A surface crowded with carboxylates poses a chemical problem: they are comfortable in water, and a binder that covers them must make up for the water it displaces. This site on N5-carboxyaminoimidazole ribonucleotide mutase is such a surface, largely helical, with aromatic and basic side chains among the acids. The binder is a nanobody of 123 residues.

Target sequence: MQPLVGIIMGSTSDWETMKHACDILDELNVPYEKKVVSAHRTPDFMFEYAETARERGIKVIIAGAGGAAHLPGMTAAKTTLPVIGVPVQSKALNGMDSLLSIVQMPGGVPVATTSIGKAGAVNAGLLAAQILSAFDEDLARKLDERRENTKQTVLESSDQLV

Starting nanobody: QVQLVESGGGLVQAGGSLRLSCAASGRTDSLKGYGWFRQAPGKERESVAAISRFLGYTHYADSVKGRFTISRDNSKNTVYLQMNSLKPEDTAVYYCAARLTYRSKREEDYAYWGQGTQVTVSS

The predicted pose of the binder on its target:
């Protein structure tokens, strides 16, 4: 299967967060690839990843980074594909540095930024799928069904208050 | 200011193999990738294979998929084309090319060209 979503991160330490985006895409049967590409240590590799992604069939890039989290913005500078940024929680500032490094892009070079940590990675996976679903009715139905299942789980959850 | 020198061409029987090499020299630090093209007599030059410099992304012409493999060795600034299961239709002059852009599929994407090496596949 040719991947439609590229999931990149700056180091293996980001994987515990970023795997949650992969789990969402696996659940929805959306083909993706995952790769470590460091903005600061391997910038030429990261630029090549971003600039070739469109002709390789990638439709959406999810980029996660923590601390001085420059990977999403630098990726967005080298492609016009949608880039979703996931702020990974950092030790010193608990991800506030990650968030501000990603969300505060100048006008003209957007990064769609999610929340810090696991929830942000989950939502990045869902957002990538939602973008694709604008052109894929079967995926749109899967997303609708997923939303309905979440509603039912919540409605039944009061029984767990013990 | 990049020079490309091909080697490895020659005569081979159908079903045989050849490995082409292309050494890049000069100011190679701005190169983004390499390609192999071929031109048979009386035909236009066509793309055969391309490879990106850093991550090694490849693409192939449909006519050579599964038989040809492009690779590179960045420490030597060298690109290779391994040609297996050769057919008489593969007979052509093979050109190495290098590009300054990440676009790789068209002849116009390549800034530097070698002089070519003849590959002849006999029946």
């Amino acid at each position: 299967m040719q991947p439609l979503v590229g999931i990149i991160m700056g180091s293996t330490s980001d994987w515990e967060t970023m795997k949650h985006a992969c789990d969402i895409l696996d659940e929805l049967n959306v083909p993706y690839e995952k790769k470590v590409v460091s903005a600061h240590r391997t910038p030429d590799f990261m630029f090549e990843y971003a600039e070739t992604a469109r002709e390789r069939g990638i439709k959406v890039i999810i980029a996660g980074a923590g601390g001085a989290a420059h990977l999403p913005g630098m990726t967005a500078a080298k492609t016009t594909l949608p880039v979703i940024g996931v702020p990974v929680q950092s030790k010193a500032l608990n991800g506030m540095d990650s968030l501000l490094s990603i969300v505060q892009m100048p006008g003209g070079v957007p990064v769609a930024t999610t929340s810090i940590g696991k929830a942000g990675a989950v939502n990045a996976g869902l957002l990538a799928a939602q973008i694709l679903s604008a052109f894929d009715e079967d995926l749109a139905r899967k997303l609708d069904e997923r939303r309905e299942n979440t509603k039912q789980t919540v409605l039944e959850s009061s029984d767990q208050l013990v | 200011q990049v020079q490309l020198v091909e080697s490895g061409g020659g005569l081979v029987q159908a079903g045989g193999s050849l490995r082409l090499s292309c050494a890049a020299s000069g100011r190679t630090d701005s190169l983004k990738g390499y390609g192999w093209f071929r031109q048979a007599p009386g035909k236009e030059r066509e793309s055969v294979a391309a490879i990106s410099r850093f991550l090694g992304y490849t693409h192939y012409a449909d006519s050579v998929k599964g038989r040809f493999t492009i690779s590179r060795d960045n420490s030597k600034n060298t690109v290779y084309l391994q040609m297996n299961s050769l057919k008489p239709e593969d007979t052509a002059v093979y050109y190495c090319a290098a590009r300054l852009t990440y676009r790789s599929k068209r002849e116009e994407d390549y800034a530097y060209w070698g002089q070519g090496t003849q590959v002849t596949v006999s029946s």

All structures and outcomes here are computed, so however plausible they look, none has been measured. Residues are numbered sequentially along each chain, not by an antibody scheme. Each step mutates the template, meaning the best design so far, and is compared with it.

## Step 1: CDR3

In the binder's CDR3 loop, Tyr102 rests against target Glu51, while Ser104 only grazes target Glu55. Is the binder improved by p.Tyr102Asn and p.Ser104His?

Prediction: It appears so, and this becomes the template. Asn102 hydrogen-bonds to target Glu51 and touches both it and Thr52. His104 lies against target Glu55 and hydrogen-bonds to it. Giving two carboxylates polar partners probably helps, though the mutations share the credit.

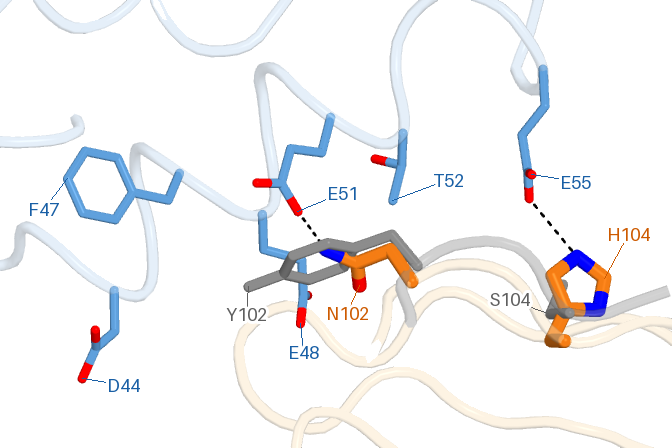
Binder p.Tyr102Asn and p.Ser104His near target Glu51, Thr52 and Glu55, with old side chains gray, new ones orange and target residues blue. Throughout, dashed lines are the polar contacts of just the one model drawn; some don't hold up in repeat predictions, and the text doesn't count them.

## Step 2: CDR2

In CDR2, binder Arg53 and Leu55 both make backbone hydrogen bonds to target Glu48. Leu55 also nestles against the target's Lys35, Phe45, Glu48 and Tyr49. Do p.Arg53Lys and p.Leu55Ser loosen the hold?

Prediction: Yes, greatly. The variant has no reliable placement on the target. Lysine keeps the charge, so suspicion falls on serine, which offers little to an aromatic patch.

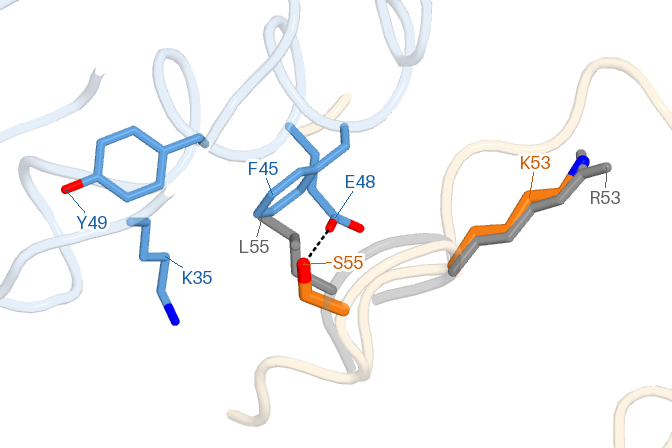
Binder p.Leu55Ser and p.Arg53Lys near target Lys35, Phe45, Glu48 and Tyr49.

## Step 3: Positions 59 and 102

Binder His59 touches target Glu55, and Asn102 hydrogen-bonds to target Glu51. What do p.His59Tyr and p.Asn102Ile mean for binding?

Prediction: Essentially unaltered binding, and the template stays. Tyr59 finds no lasting contact. Ile102 still touches target Glu51 and Thr52 without the hydrogen bond, which suggests that bond is dispensable.

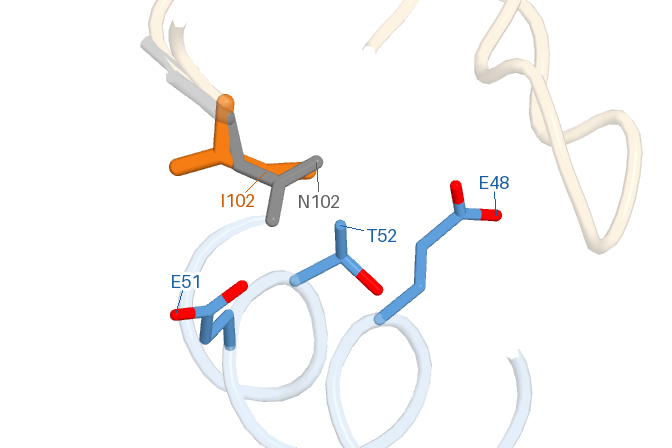
Binder p.Asn102Ile near target Glu48, Glu51 and Thr52.

## Step 4: Two leucines

Binder Phe54 lies against target Asp44, Phe45 and Glu48, and Asn102 against target Glu51 and Thr52. Do p.Phe54Leu and p.Asn102Leu make a better binder?

Prediction: It appears not; binding worsens. Leu54 keeps its backbone bond to target Glu48 but no longer packs against it. Leu102 gains contact with that glutamate while giving up the bond to target Glu51, and binder Arg53 loses its backbone bond. The combined loss of polar contacts may be the cost.

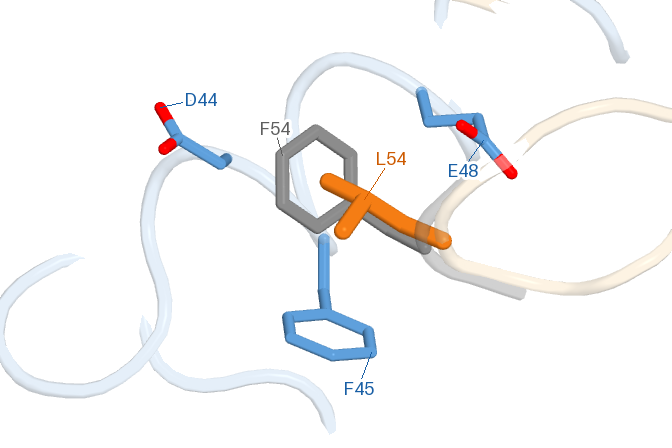
Binder p.Phe54Leu near target Asp44, Phe45 and Glu48.

## Step 5: Positions 55, 57 and 102

Binder Leu55 covers target Phe45 and Tyr49, Tyr57 leans on target Arg56, and Asn102 bonds to target Glu51. Is the grip reduced by p.Leu55Arg, p.Tyr57Met and p.Asn102Tyr?

Prediction: Yes, sharply, and no dependable arrangement emerges. Arginine would bring positive charge to an aromatic patch beside target Lys35, a plausible problem, though three changes blur the cause.

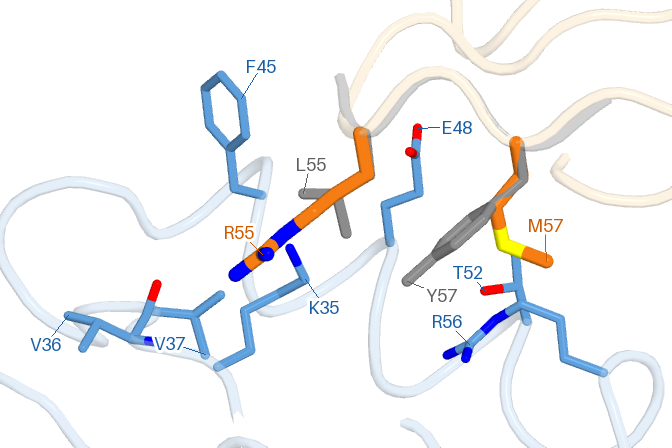
Binder p.Leu55Arg and p.Tyr57Met, overlaid on the template's pose, near target Lys35, Phe45 and Arg56.

## Step 6: Two hydroxyls

Binder Leu55 sits among target Lys35, Phe45, Glu48 and Tyr49, and Asn102 meets target Glu51 and Thr52. How does binding respond to p.Leu55Tyr and p.Asn102Ser?

Prediction: Much reduced binding. Yet Tyr55 keeps leucine's contacts and adds a hydrogen bond to target Arg56, and Ser102 still bonds to target Glu51. Binder Tyr57 reaches target Glu55, while binder Ser52 and position 102 lose packing. These contacts do not explain so large a drop.

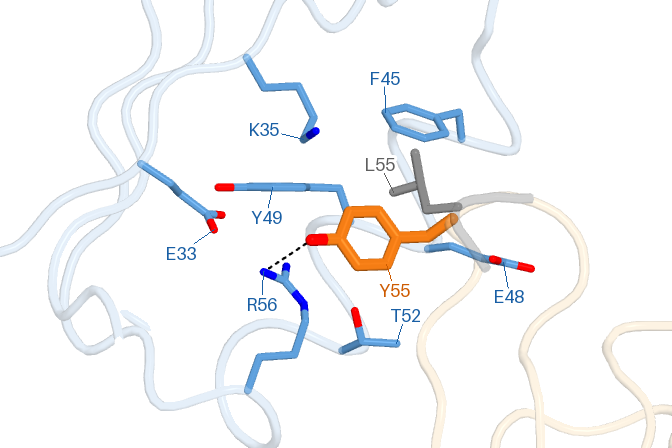
Binder p.Leu55Tyr near target Lys35, Phe45, Tyr49 and Arg56.

## Step 7: Positions 52, 54 and 57

Binder Ser52 hydrogen-bonds to target Glu48, Phe54 covers target Asp44 and Phe45, and Tyr57 meets target Arg56. Is the design improved by p.Ser52Ala, p.Phe54Trp and p.Tyr57Ser?

Prediction: It appears not; binding is far worse, with no trustworthy pose. Tryptophan may crowd its site while serine removes a broad packing surface, but neither is tested alone.

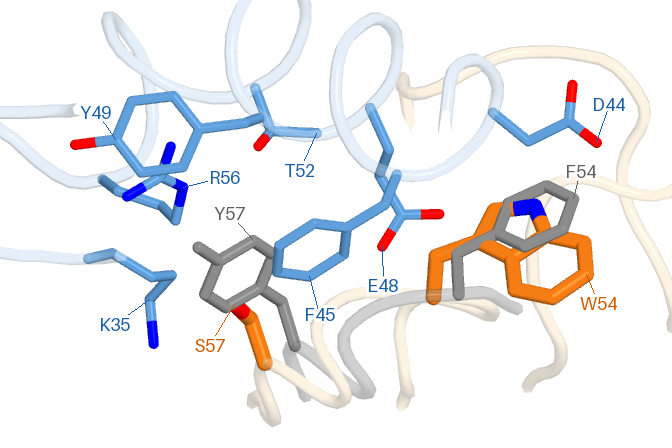
Binder p.Phe54Trp and p.Tyr57Ser near target Asp44, Phe45 and Arg56.

## Step 8: Positions 53 and 55

Binder Arg53 and Leu55 hold target Glu48 through their backbones, with Leu55 also against target Phe45 and Tyr49. Do p.Arg53Thr and p.Leu55Tyr weaken the hold?

Prediction: Yes, severely, leaving the binder's position uncertain. Tyr55 has now accompanied two large losses with different partners, suggesting that the ring suits this spot poorly.

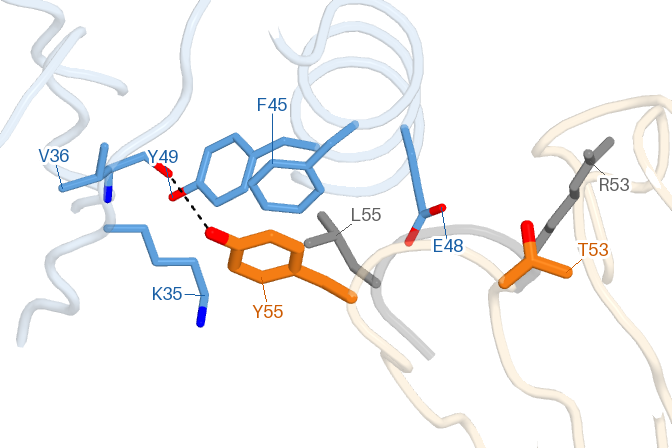
Binder p.Leu55Tyr and p.Arg53Thr near target Lys35, Phe45, Glu48 and Tyr49.

## Step 9: Two aromatic rings

Binder Tyr57 rests on target Arg56, and Asn102 bonds to target Glu51. What follows from p.Tyr57Phe and p.Asn102Tyr?

Prediction: Reduced binding. Phe57 still meets target Arg56. Tyr102 touches target Glu48, Glu51 and Thr52 without a hydrogen bond, and binder Leu55 stops packing against Glu48. Undoing part of step 1 may contribute, as may the missing hydroxyl at 57.

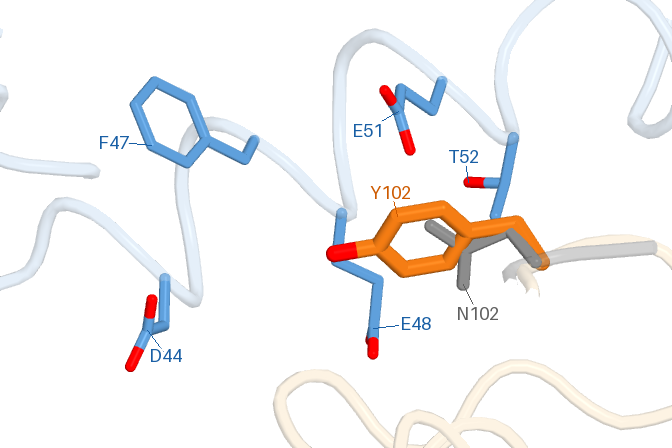
Binder p.Asn102Tyr near target Glu48, Glu51 and Thr52.

## Step 10: Positions 52, 54 and 59

Binder Ser52 bonds to target Glu48, Phe54 touches target Asp44, Phe45 and Glu48, and His59 touches target Glu55. Is the binder improved by p.Ser52Phe, p.Phe54Leu and p.His59Met?

Prediction: It appears so, and all three enter the template. Phe52 trades the hydrogen bond for packing across target Glu48 and Thr52. Met59 spans target Thr52 and Glu55, and Leu54 keeps target Asp44 and Phe45. Binder Lys32, in CDR1, gains a salt bridge to target Asp44 and Tyr57 reaches target Tyr49, though Asn102 leaves target Thr52.

Nonpolar cover over the threonine and the glutamates' carbon stems may drive the gain. Leu54 also appeared in step 4's loss, so its effect may depend on its company.

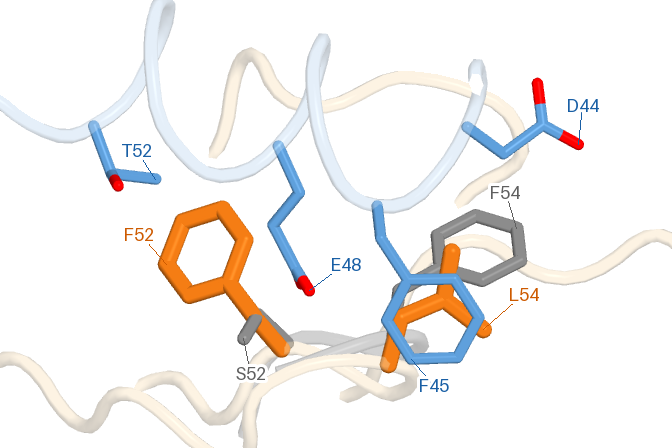
Binder p.Phe54Leu and p.Ser52Phe near target Asp44, Phe45, Glu48 and Thr52.

## Step 11: Positions 52, 53 and 104

Binder Phe52 covers target Glu48 and Thr52, Arg53 now just brushes Glu48, and His104 bonds to target Glu55. Do p.Phe52Tyr, p.Arg53Met and p.His104Arg reduce the hold?

Prediction: Yes, the hold is reduced. Tyr52 packs much as before, Met53 makes a backbone bond to target Glu48, and Arg104 forms a salt bridge with target Glu55. However, binder Lys32 loses its bridge to target Asp44, which may outweigh those gains.

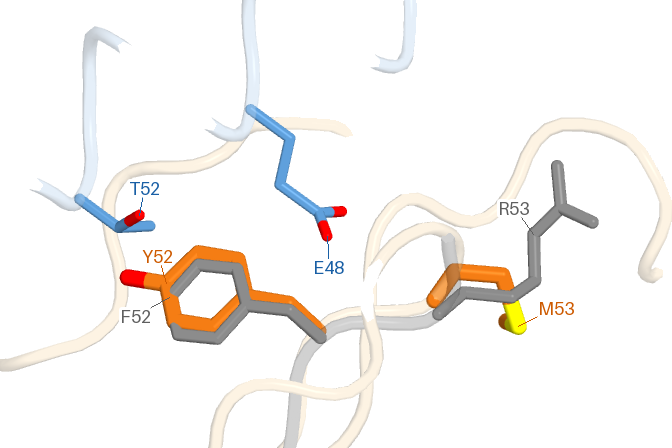
Binder p.Phe52Tyr and p.Arg53Met near target Glu48 and Thr52.

## Step 12: Two charges

Binder Phe52 lies on target Glu48 and Thr52, and Tyr57 on target Tyr49, Thr52 and Arg56. What is the consequence of p.Phe52Lys and p.Tyr57Asp?

Prediction: Greatly reduced binding, with no convincing complex. The charges look complementary to target Glu48 and Arg56, but they probably cannot replace the packing of two rings.

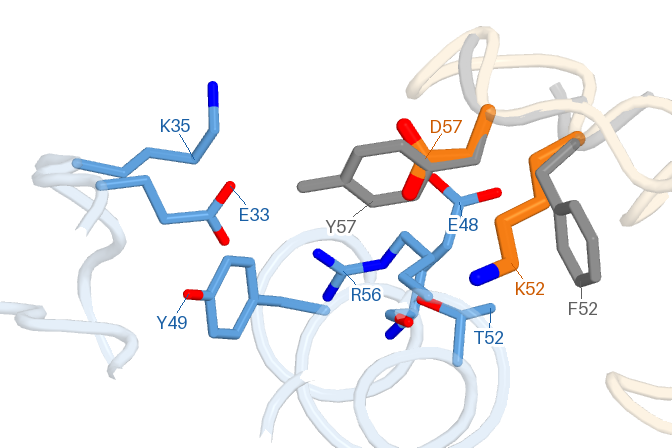
Binder p.Tyr57Asp and p.Phe52Lys, overlaid on the template's pose, near target Glu48, Tyr49, Thr52 and Arg56.

## Step 13: Neighbors in CDR2

Binder Leu54 touches target Asp44 and Phe45, and Leu55 touches target Phe45, Glu48 and Tyr49. Do p.Leu54Phe and p.Leu55Ile improve matters?

Prediction: It appears not; binding worsens greatly. Ile55 keeps the same partners, Phe54 adds packing on target Glu48, and binder His104 settles against target Glu55. But binder Tyr57 loses target Tyr49, and Met59 loses target Thr52. Isoleucine's branch near the backbone may shift the loop, although the contacts only partly explain the drop.

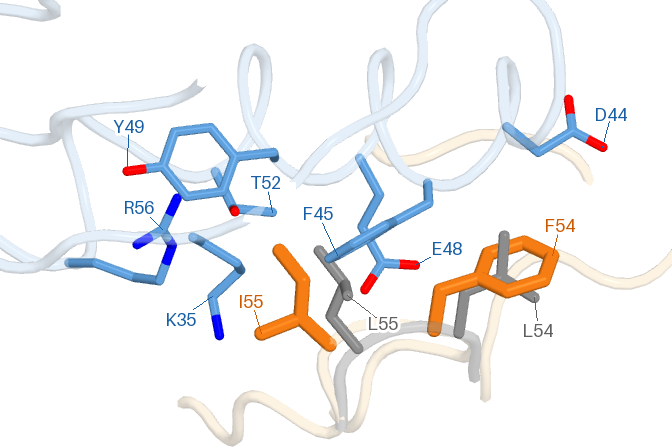
Binder p.Leu55Ile and p.Leu54Phe near target Asp44, Phe45, Glu48 and Tyr49.

## Step 14: Positions 54, 102 and 104

Binder Leu54 rests on target Asp44 and Phe45, while Asn102 and His104 bond to target Glu51 and Glu55, respectively. Is the grip weakened by p.Leu54Gly, p.Asn102Gln and p.His104Leu?

Prediction: Yes, drastically, and the placement becomes unreliable. Glycine removes a packing side chain and leucine cannot hydrogen-bond through its own, so both loops probably lose support.

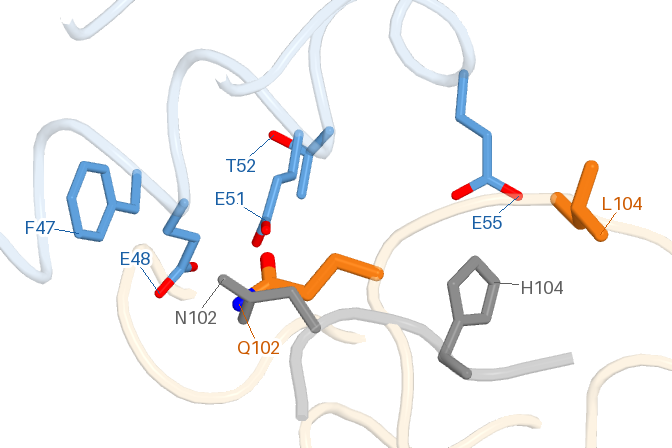
Binder p.Asn102Gln and p.His104Leu near target Glu51, Thr52 and Glu55.

## Step 15: Positions 52, 102 and 105

Binder Phe52 covers target Glu48 and Thr52, Asn102 bonds to target Glu51, and Lys105 forms a salt bridge with target Glu55. How does binding fare with p.Phe52Tyr, p.Asn102Arg and p.Lys105Arg?

Prediction: Much reduced binding. Tyr52 adds a hydrogen bond to target Glu55 and Arg105 keeps the bridge, but Arg102 merely touches target Glu51. Binder Lys32 switches from target Asp44 to Glu51, and Met59 loses target Thr52. Both Tyr52 variants thus lose the Asp44 bridge, hinting that the hydroxyl disturbs the fit.

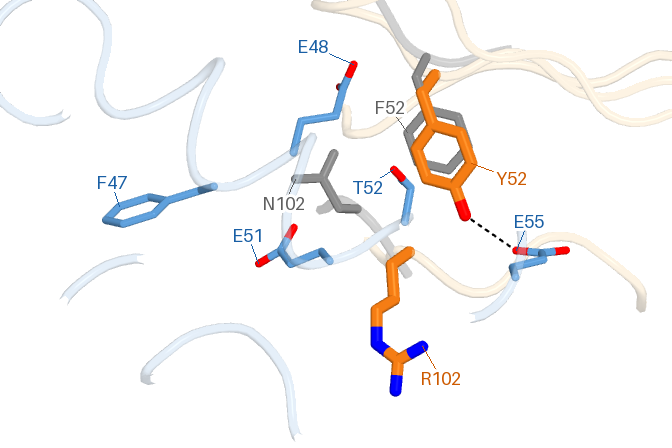
Binder p.Phe52Tyr and p.Asn102Arg near target Glu48, Glu51, Thr52 and Glu55.

## What this target wants

The best design comes from step 10 and is predicted to bind far better than the start. It carries p.Ser52Phe, p.Phe54Leu, p.His59Met, p.Tyr102Asn and p.Ser104His.

Final nanobody: QVQLVESGGGLVQAGGSLRLSCAASGRTDSLKGYGWFRQAPGKERESVAAIFRLLGYTMYADSVKGRFTISRDNSKNTVYLQMNSLKPEDTAVYYCAARLTNRHKREEDYAYWGQGTQVTVSS

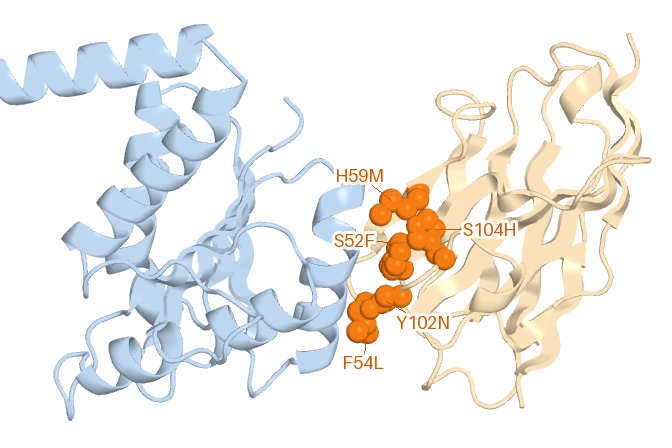
The final complex, with the target pale blue, the binder pale orange and side chains that differ from the start as orange spheres.

The predictions favor a largely nonpolar CDR2. Binder Leu55 sits against target Phe45 and Tyr49, and every variant replacing it fares far worse, though always alongside other mutations. Binder Leu54 joins it in bonding to target Glu48 through the backbone. Phe52, Tyr57 and Met59 of the binder gather over target Thr52, with the tyrosine also reaching target Tyr49 and Arg56.

Around that center, they favor polar partners for the target's acids: binder Lys32 for Asp44, the compact Asn102 for Glu51, and His104 and Lys105 for Glu55. Position 102 also seems to tolerate isoleucine.

They disfavor charged or very small replacements for CDR2's packing residues, tyrosine at binder position 52, and adding arginines simply because the target is acidic. An extra hydrogen bond or salt bridge is not expected to help if the surrounding fit suffers.